# A nanobody on a BTB domain: which side chains suit the surface?

The nanobody covers a patch of the target built mostly from helices and loops. Aromatic residues give this patch a greasy character, and a few charged residues stand among them. The target is a BTB domain-containing protein from Rhizoctonia solani. Structures and effects alike are computed: each outcome is a structure prediction model's judgement of the interface, and no experiment has confirmed any of them.

Target: MAQQYEQKYTVCLQGHEFALRRSQIEFDGPNYFTACFLGDFREAETRRIELDRDPDLFRVVVSYLNGYVVLPLNEKSLPGGASLRPTLLNLRADAHFYQLDGLLKACDEEFDRRKSRYIVLGFKYRLYDHEVENAEVHGETCE

Starting nanobody: EVQLVESGGGLVQAGGSLRLSCVASGISLSGRLVAWYRQPPGNERDWVATIHGGKTSYADSVKGRFTVSRDNAKNTLYLQMNSLEPEDTATYYCWDFKKDIWGQGTLVTVSS

Co-folded model of the target and the binder:
Amino acid sequence: MAQQYEQKYTVCLQGHEFALRRSQIEFDGPNYFTACFLGDFREAETRRIELDRDPDLFRVVVSYLNGYVVLPLNEKSLPGGASLRPTLLNLRADAHFYQLDGLLKACDEEFDRRKSRYIVLGFKYRLYDHEVENAEVHGETCE
Amino acid sequence: EVQLVESGGGLVQAGGSLRLSCVASGISLSGRLVAWYRQPPGNERDWVATIHGGKTSYADSVKGRFTVSRDNAKNTLYLQMNSLEPEDTATYYCWDFKKDIWGQGTLVTVSS
Repeated sequence: MAQQYEQKYTVCLQGHEFALRRSQIEFDGPNYFTACFLGDFREAETRRIELDRDPDLFRVVVSYLNGYVVLPLNEKSLPGGASLRPTLLNLRADAHFYQLDGLLKACDEEFDRRKSRYIVLGFKYRLYDHEVENAEVHGETCE
Repeated sequence: EVQLVESGGGLVQAGGSLRLSCVASGISLSGRLVAWYRQPPGNERDWVATIHGGKTSYADSVKGRFTVSRDNAKNTLYLQMNSLEPEDTATYYCWDFKKDIWGQGTLVTVSS
């Protein structure tokens, strides 16, 4: 009967509210949310965090906290005008900020996977734009 | 090996100021969630202030009087304590959340 008041943790980002359960907060080991909500900080009493970070990226973070695989990012699913590399960098920055080690590792593995594809291809004509694209473009899939 | 070493404690008159330092070795404090706690004599350890990224947070009892900051070049966490009150008398500890590591503490005594 009586689990409701202990299972709702509010994260508000730029006016967008997300209600999280304890299992989501604890999914990726000790992290920013466990420190704030389950520790000694003010947010443990109020059960509320106010942040000035991107709520669209936070939807990806919540999917991750639910146990979903969120990488690689689907370029077609990005918000209009968004590029894949900036979005991945920002997701990595958020994973670092939230101290979500699993998500941070997944972001780093995605960057490494992209670098490995450049090394494997190695062809000058696909790499002459490479000083701009060397860390960012799928060499095999670009052309 | 990761270590946190607090310093700067001592005896100070009420209304005075004191600056505590916590020097880290074995990890970089940059970007990490680190905090100050204090343990008054005969009491439990209480949260004082937290710094995480560029954001700071304070317990109500110290808000407006204490300031936490971090010098990444010196790998040092600071607690500037102003307008000290006898109730601030405690052993002050720094703490790294992710490693769950505490320093040995530094004693602050505020006389009336």

Residues are numbered sequentially along each chain, not by an antibody scheme.

In the starting model, the nanobody's Leu33, Trp47 and Thr50 gather around the target's Phe41. His52 rests against the target's Tyr32 and Phe97 and hydrogen-bonds to the backbone of that Phe97. In CDR3, the nanobody's own Phe97 sits against target residues Pro30, Asn31 and Ala35, while Lys98 forms a salt bridge with the target's Asp101. At the edge, the nanobody's Asp60 pairs with the target's Arg42.

Each mutant below is built on the parent, meaning the best design so far. Try to guess each outcome before reading the result.

## L33D/F97N

Can two greasy contacts be replaced by polar ones? In the parent, Leu33 in CDR1 lies against the target's Phe41, and the nanobody's Phe97 in CDR3 covers Pro30, Asn31 and Ala35.

Result: The modelled interface deteriorates badly, and the parent stays. The model settles on no reliable placement for Asp33 or Asn97, so new contacts cannot be read. A likely reason is that a charged and a polar side chain are poor substitutes for apolar ones here, though the pair cannot be separated.

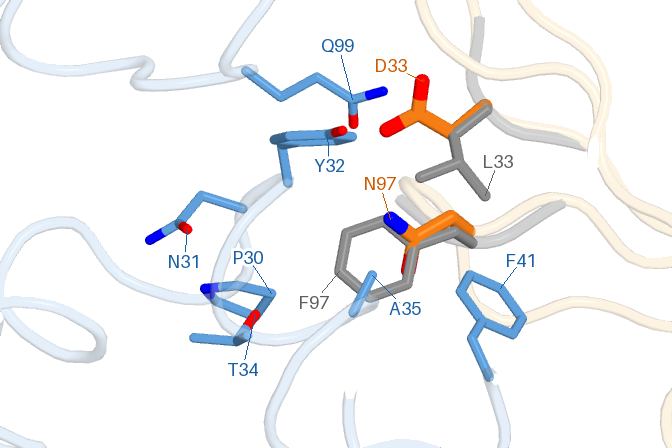
L33D and F97N laid onto the parent's pose, near target residues Pro30, Asn31, Ala35 and Phe41, with the old side chains gray, the new ones orange and the target's residues blue. Throughout, dashed lines are the polar contacts of just the one model drawn; the discussion ignores those that don't recur across predictions.

## K55D/F97W

What if Lys55 reverses its charge while the nanobody's Phe97 becomes a larger aromatic? Lys55, in CDR2, only grazes the target's Glu50 and Leu51. Phe97 has the CDR3 contacts described above.

Result: This mutant is predicted to be very harmful, and the parent is kept. Neither new side chain has a dependable position. Asp55 would bring negative charge towards Glu50, which may contribute, but the mutations are tested only together.

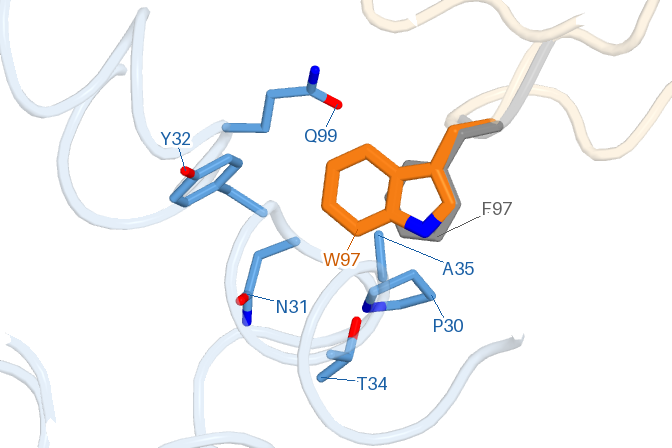
F97W laid onto the parent's pose, near target residues Pro30, Asn31 and Ala35.

## W95L

Does Trp95 matter if it makes only slight contact? This CDR3 residue brushes the target's Phe41, and the mutation swaps it for a smaller, non-aromatic side chain.

Result: The modelled interaction gets clearly weaker, so the parent is unchanged. The placement of Leu95 is uncertain. The loss of aromatic bulk near Phe41 is a plausible cause.

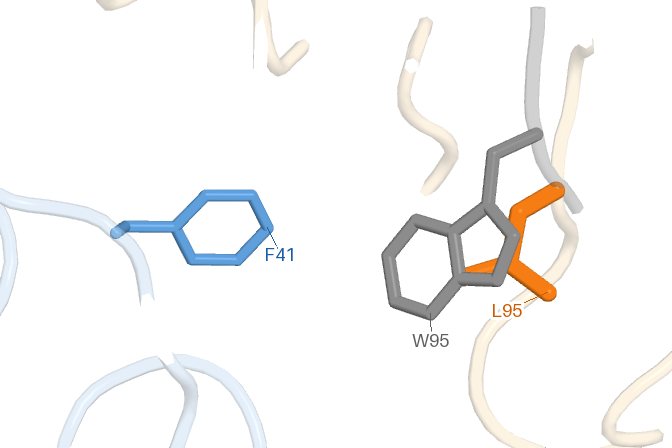
W95L near the target's Phe41.

## K55I

What does an uncharged, greasy side chain do at position 55? In the parent, Lys55 makes only passing contact with the target's Glu50 and Leu51.

Result: The modelled interface improves greatly, and this mutant becomes the new parent, carrying Ile55 forward. Ile55 now sits against the target's Phe97. An apolar side chain probably suits that aromatic neighbour better than a charged one, and here the mutation stands alone.

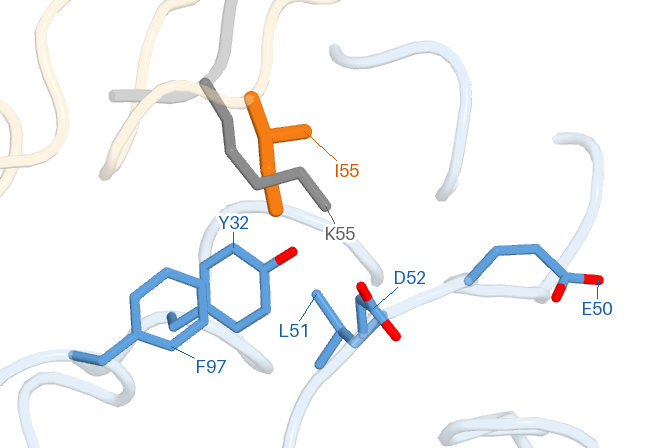
K55I near target residues Glu50, Leu51 and Phe97.

## G31A/G53Q/F97V

Can two glycines take on side chains while the nanobody's Phe97 shrinks? Gly31 in CDR1 lightly meets the target's His96 and Gln99, and Gly53 in CDR2 skims the target's Phe97. The nanobody's Phe97 still covers Pro30, Asn31 and Ala35.

Result: The mutant is predicted to be very harmful, and the parent remains. None of the three new residues is placed with confidence. Valine offers less surface than phenylalanine and no ring, which may hurt, but the blame cannot be assigned.

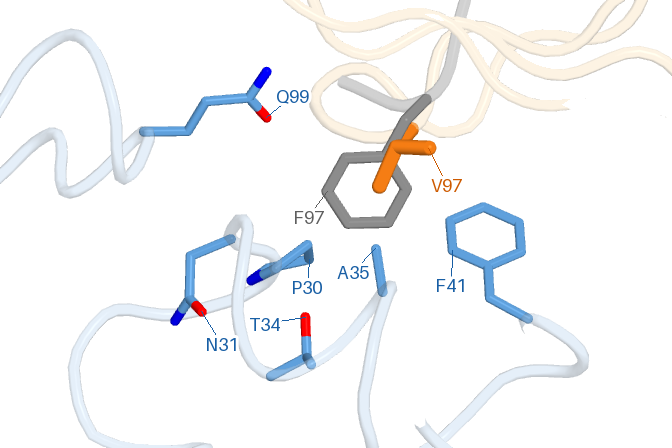
F97V near target residues Pro30, Asn31 and Ala35.

## S28L/S57R

Would a positive charge at position 57 find a partner? Ser57, in CDR2, has only light contact with the target's Arg42 and Glu43. Ser28, in CDR1, has no steady contact.

Result: The modelled interaction gets much weaker, and the parent stays in place. Arg57 does form a salt bridge with Glu43, while Leu28 still touches nothing steadily and Trp95 loses its contact with Phe41. One possible reason is that Arg57 also brings positive charge close to Arg42.

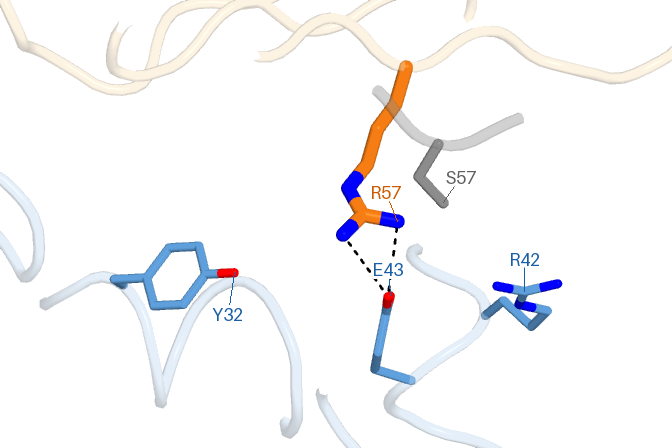
S57R near target residues Arg42 and Glu43.

## S30Y/L33Q

Can CDR1 gain an aromatic residue at 30 and accept a polar one at 33? Ser30 slightly touches the target's His96, and Leu33 rests on Phe41.

Result: The modelled interface deteriorates sharply, and the parent is retained. The model gives no trustworthy position for either new side chain. Polar Gln33 is probably less at ease than leucine beside Phe41, although Tyr30 may also contribute.

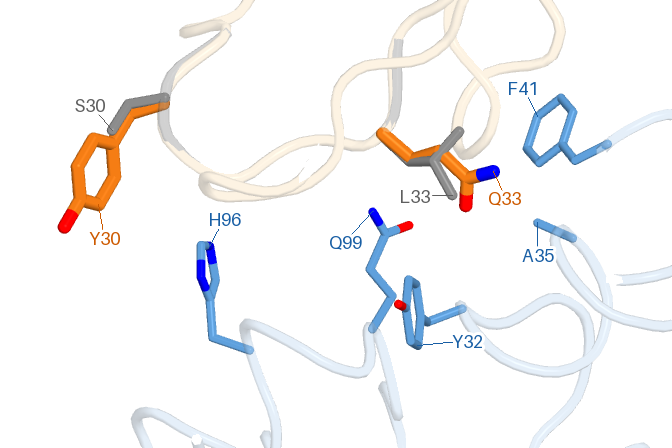
S30Y and L33Q laid onto the parent's pose, near target residues Phe41 and His96.

## G53F/D100N

What if Gly53 becomes a large aromatic while Asp100 loses its charge? Gly53 merely skims the target's Phe97, and Asp100, in CDR3, has no steady target contact.

Result: This mutant is predicted to be very helpful and becomes the parent, carrying both mutations. Phe53 now lies against the target's His96 and Phe97, Gly31 gains backbone hydrogen bonds to His96 and Gln99, and Tyr37 rests against Asp40. Asn100 still makes no steady contact. An aromatic side chain plausibly suits this aromatic patch, but the two mutations are not separated.

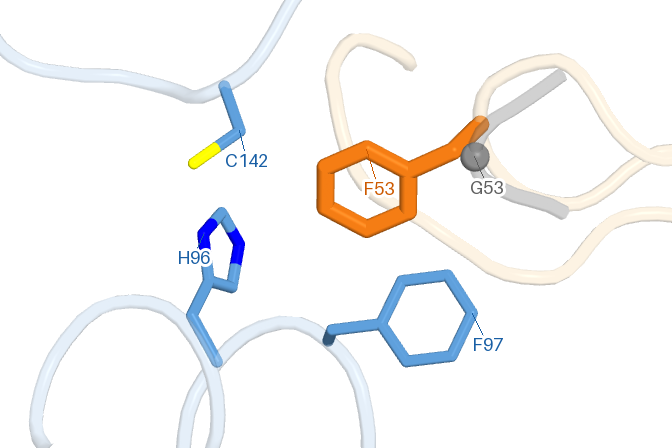
G53F near target residues His96 and Phe97.

## H52W/I55Y/A59W

Does more aromatic bulk across CDR2 help further? His52 touches the target's Tyr32, Phe97 and Gln99 and hydrogen-bonds to the backbone of Phe97. Ile55 leans on the same Phe97, and Ala59 grazes Arg42.

Result: The modelled interface becomes much worse, so the parent holds. Trp52 keeps its hydrogen bond and reaches Leu51 but loses Gln99; Tyr55 touches Leu51 and Phe97; Trp59 only skims Glu45. Gly31 also loses its hydrogen bond to His96. These contacts do not fully explain so large a drop.

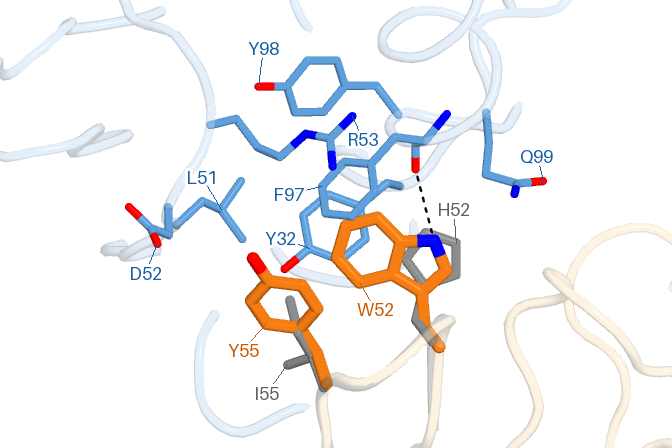
H52W and I55Y near target residues Tyr32, Leu51 and Phe97.

## H52Y/F53Y/F97V

Can tyrosines serve at 52 and 53 while valine replaces the nanobody's Phe97? His52 keeps the contacts just described, Phe53 covers the target's His96 and Phe97, and the nanobody's Phe97 covers Pro30, Asn31 and Ala35.

Result: The mutant is predicted to be very harmful, and the parent stands. No new residue has a reliable placement. The smaller, non-aromatic valine is one suspect, but the three mutations are inseparable here.

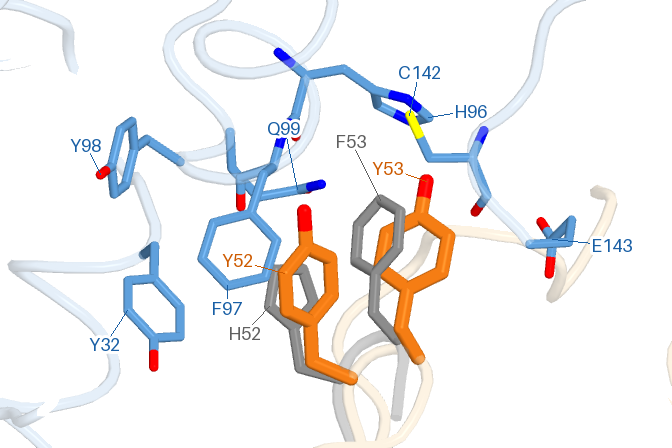
H52Y and F53Y laid onto the parent's pose, near target residues Tyr32, His96 and Phe97.

## S57T/K98Y

Can an aromatic side chain replace the charged Lys98? In CDR3, Lys98 hydrogen-bonds to the backbone of the target's Pro30 and Gln99, touches Gln99 and forms a salt bridge with Asp101. Ser57 slightly touches Arg42 and Glu43.

Result: The modelled interaction gets much weaker, and the parent is unchanged. Neither Thr57 nor Tyr98 is placed confidently. Tyrosine carries no positive charge to pair with Asp101, which is a likely part of the loss.

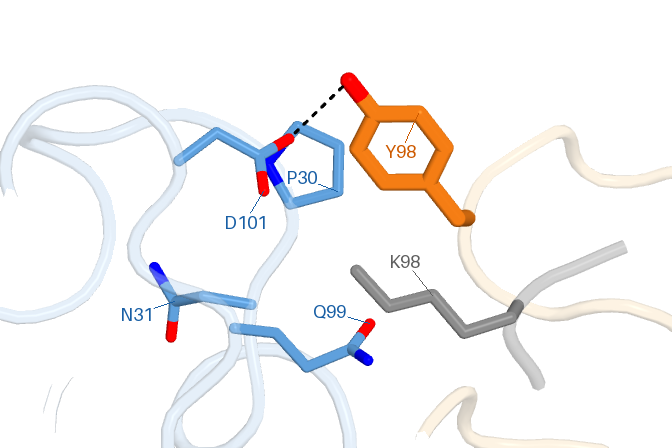
K98Y near target residues Pro30, Gln99 and Asp101.

## F53Y

What does a single added hydroxyl do at position 53? Phe53 covers the target's His96 and Phe97.

Result: The mutation is predicted to be harmless, neither helping nor hurting noticeably, and the parent keeps Phe53. Tyr53 hydrogen-bonds to His96 and stays against Phe97, while Gly31 loses its backbone hydrogen bond to His96. The gain and the loss may roughly cancel.

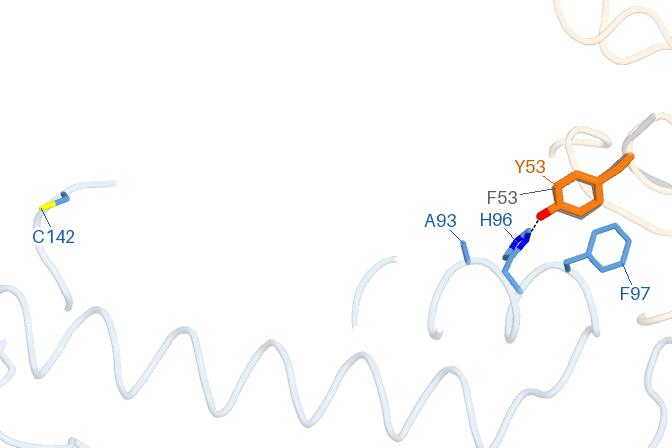
F53Y near target residues His96 and Phe97.

## G31V/F53T/I55L

Can smaller or reshaped side chains hold the same patch? Gly31 makes backbone hydrogen bonds to His96 and Gln99, Phe53 covers His96 and the target's Phe97, and Ile55 leans on that Phe97.

Result: The modelled interface deteriorates severely, and the parent remains. Val31 touches His96 without those hydrogen bonds, Thr53 reaches only Phe97, and Leu55 still meets Phe97. Losing the aromatic ring at 53 is a reasonable suspect, but not an isolated one.

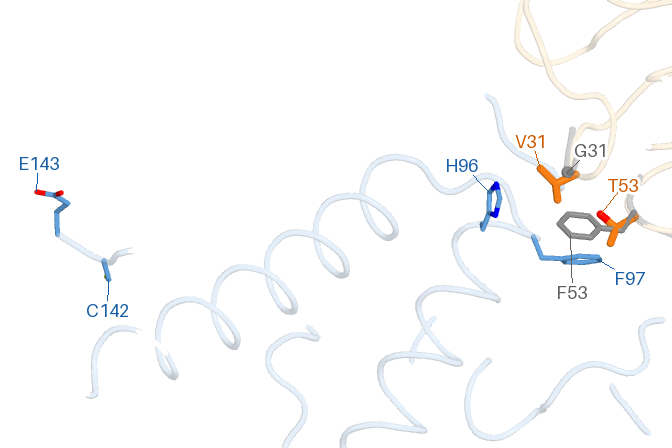
G31V and F53T near target residues His96 and Phe97.

## G31K

Does position 31 tolerate a long, charged side chain? Gly31 contributes backbone hydrogen bonds to the target's His96 and Gln99.

Result: The modelled interaction is essentially unchanged, and the parent keeps Gly31. Lys31 retains the backbone hydrogen bond to Gln99 and lies against His96, losing the hydrogen bond there. The new side-chain contact may compensate.

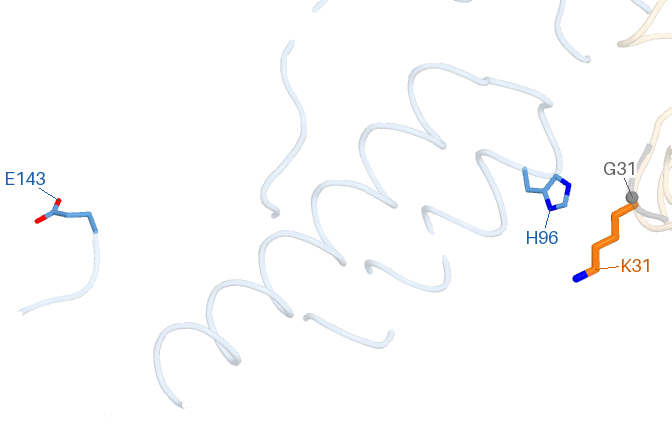
G31K near the target's His96.

## S30E/T50L/S57D

What happens with two new acids and a greasier residue in the middle? Ser30 has no steady contact, Thr50 in CDR2 rests on Phe41, and Ser57 only grazes Arg42 and Glu43.

Result: The modelled interface improves clearly, and the mutant becomes the parent with all three mutations. Asp57 forms a salt bridge with Arg42, though it also sits near the like-charged Glu43. Leu50 stays against Phe41, Glu30 gains no steady contact, and Trp47 loses its contact with Asp40. The new charge pairing is a likely benefit, but the credit cannot be divided.

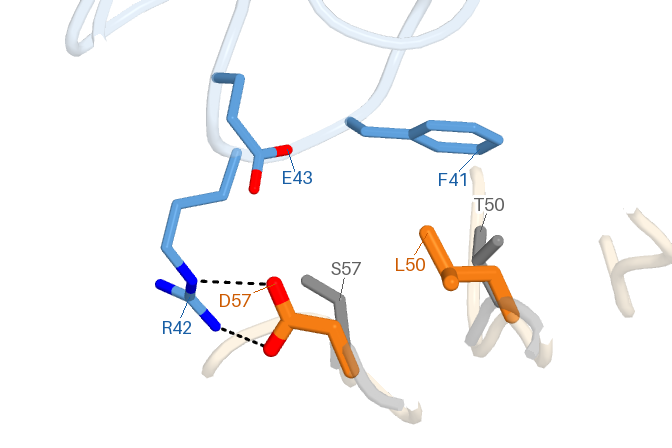
T50L and S57D near target residues Phe41, Arg42 and Glu43.

## A35M/I55L/Y58G

Can position 35 grow while position 58 loses its side chain? Ala35 in CDR1 touches the target's Phe41, Ile55 leans on the target's Phe97, and Tyr58 in CDR2 makes a backbone hydrogen bond to Arg42.

Result: This mutant is predicted to be very harmful, and the parent stays. Met35 still meets Phe41 and Gly58 keeps the backbone hydrogen bond, but Leu55 turns to Tyr32 instead of Phe97. Lys98 gains contact with Gln99, while Leu33 loses Phe41. Weaker apolar cover may explain part of the drop.

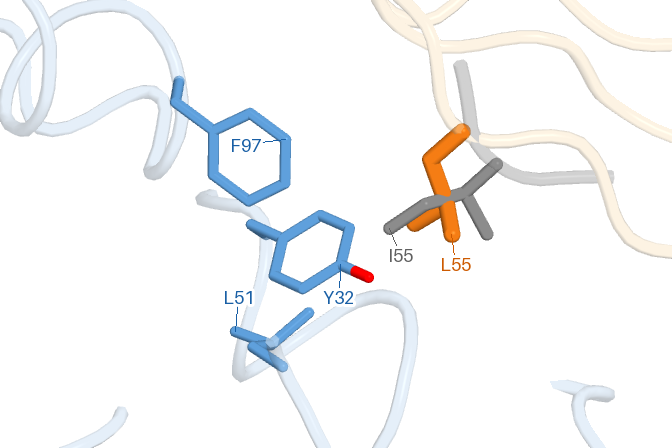
I55L near target residues Tyr32, Leu51 and Phe97.

## G31E/L50G

Can Glu31 make up for an emptied position 50? Gly31 makes backbone hydrogen bonds to His96 and Gln99, and Leu50 rests on Phe41.

Result: The modelled interaction gets far weaker, and the parent is retained. Glu31 touches and hydrogen-bonds to His96, but the bond to Gln99 is gone. Gly50 makes no steady contact, and Leu33 loses Tyr32. Glycine has no side chain with which to cover Phe41, a probable part of the cost.

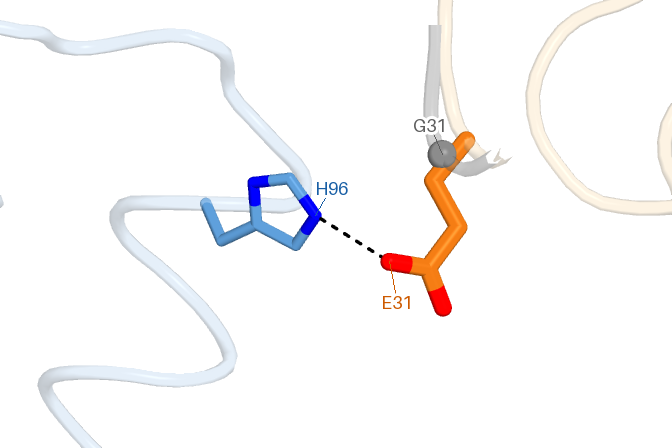
G31E near the target's His96.

## The final design

The overall best is the S30E/T50L/S57D mutant, which also carries K55I and G53F/D100N from earlier parents. Its modelled interface is far better than the starting one.

Final nanobody: EVQLVESGGGLVQAGGSLRLSCVASGISLEGRLVAWYRQPPGNERDWVALIHFGITDYADSVKGRFTVSRDNAKNTLYLQMNSLEPEDTATYYCWDFKKNIWGQGTLVTVSS

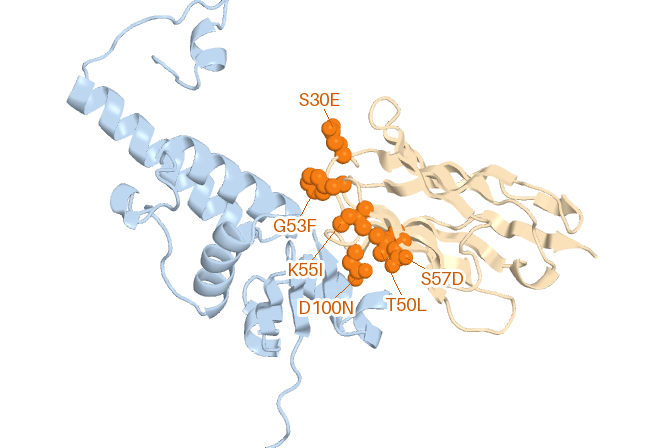
The whole final complex, with the target pale blue, the nanobody pale orange and the side chains that differ from the start shown as orange spheres.

## What this target wants from a binder

The predictions favor apolar cover over the target's two exposed phenylalanines. Around Phe41, that means Leu33, Leu50 and probably Trp95; polar residues at 33 and glycine at 50 appear only in losing groups, while W95L loses on its own. Around the target's Phe97, Ile55 has the clearest support, since K55I is tested alone. Phe or Tyr at 53 scores alike, and threonine there appears only in a losing group.

Charge is best matched to its neighbours. Lys98 faces Asp101, and its one replacement fares badly alongside S57T. Asp57 pairs with Arg42 in a winning group, whereas arginine there belongs to a losing one.

The nanobody's Phe97 is best left alone: Asn, Trp and Val all appear in losing groups, though never by themselves. His52 deserves similar caution. Position 31 accepts Gly or Lys equally, while Ala, Val and Glu remain unresolved because other mutations accompany them. Above all, the predictions warn against judging a mutation by new contacts alone: several mutants gain a salt bridge or an aromatic contact and still score far worse.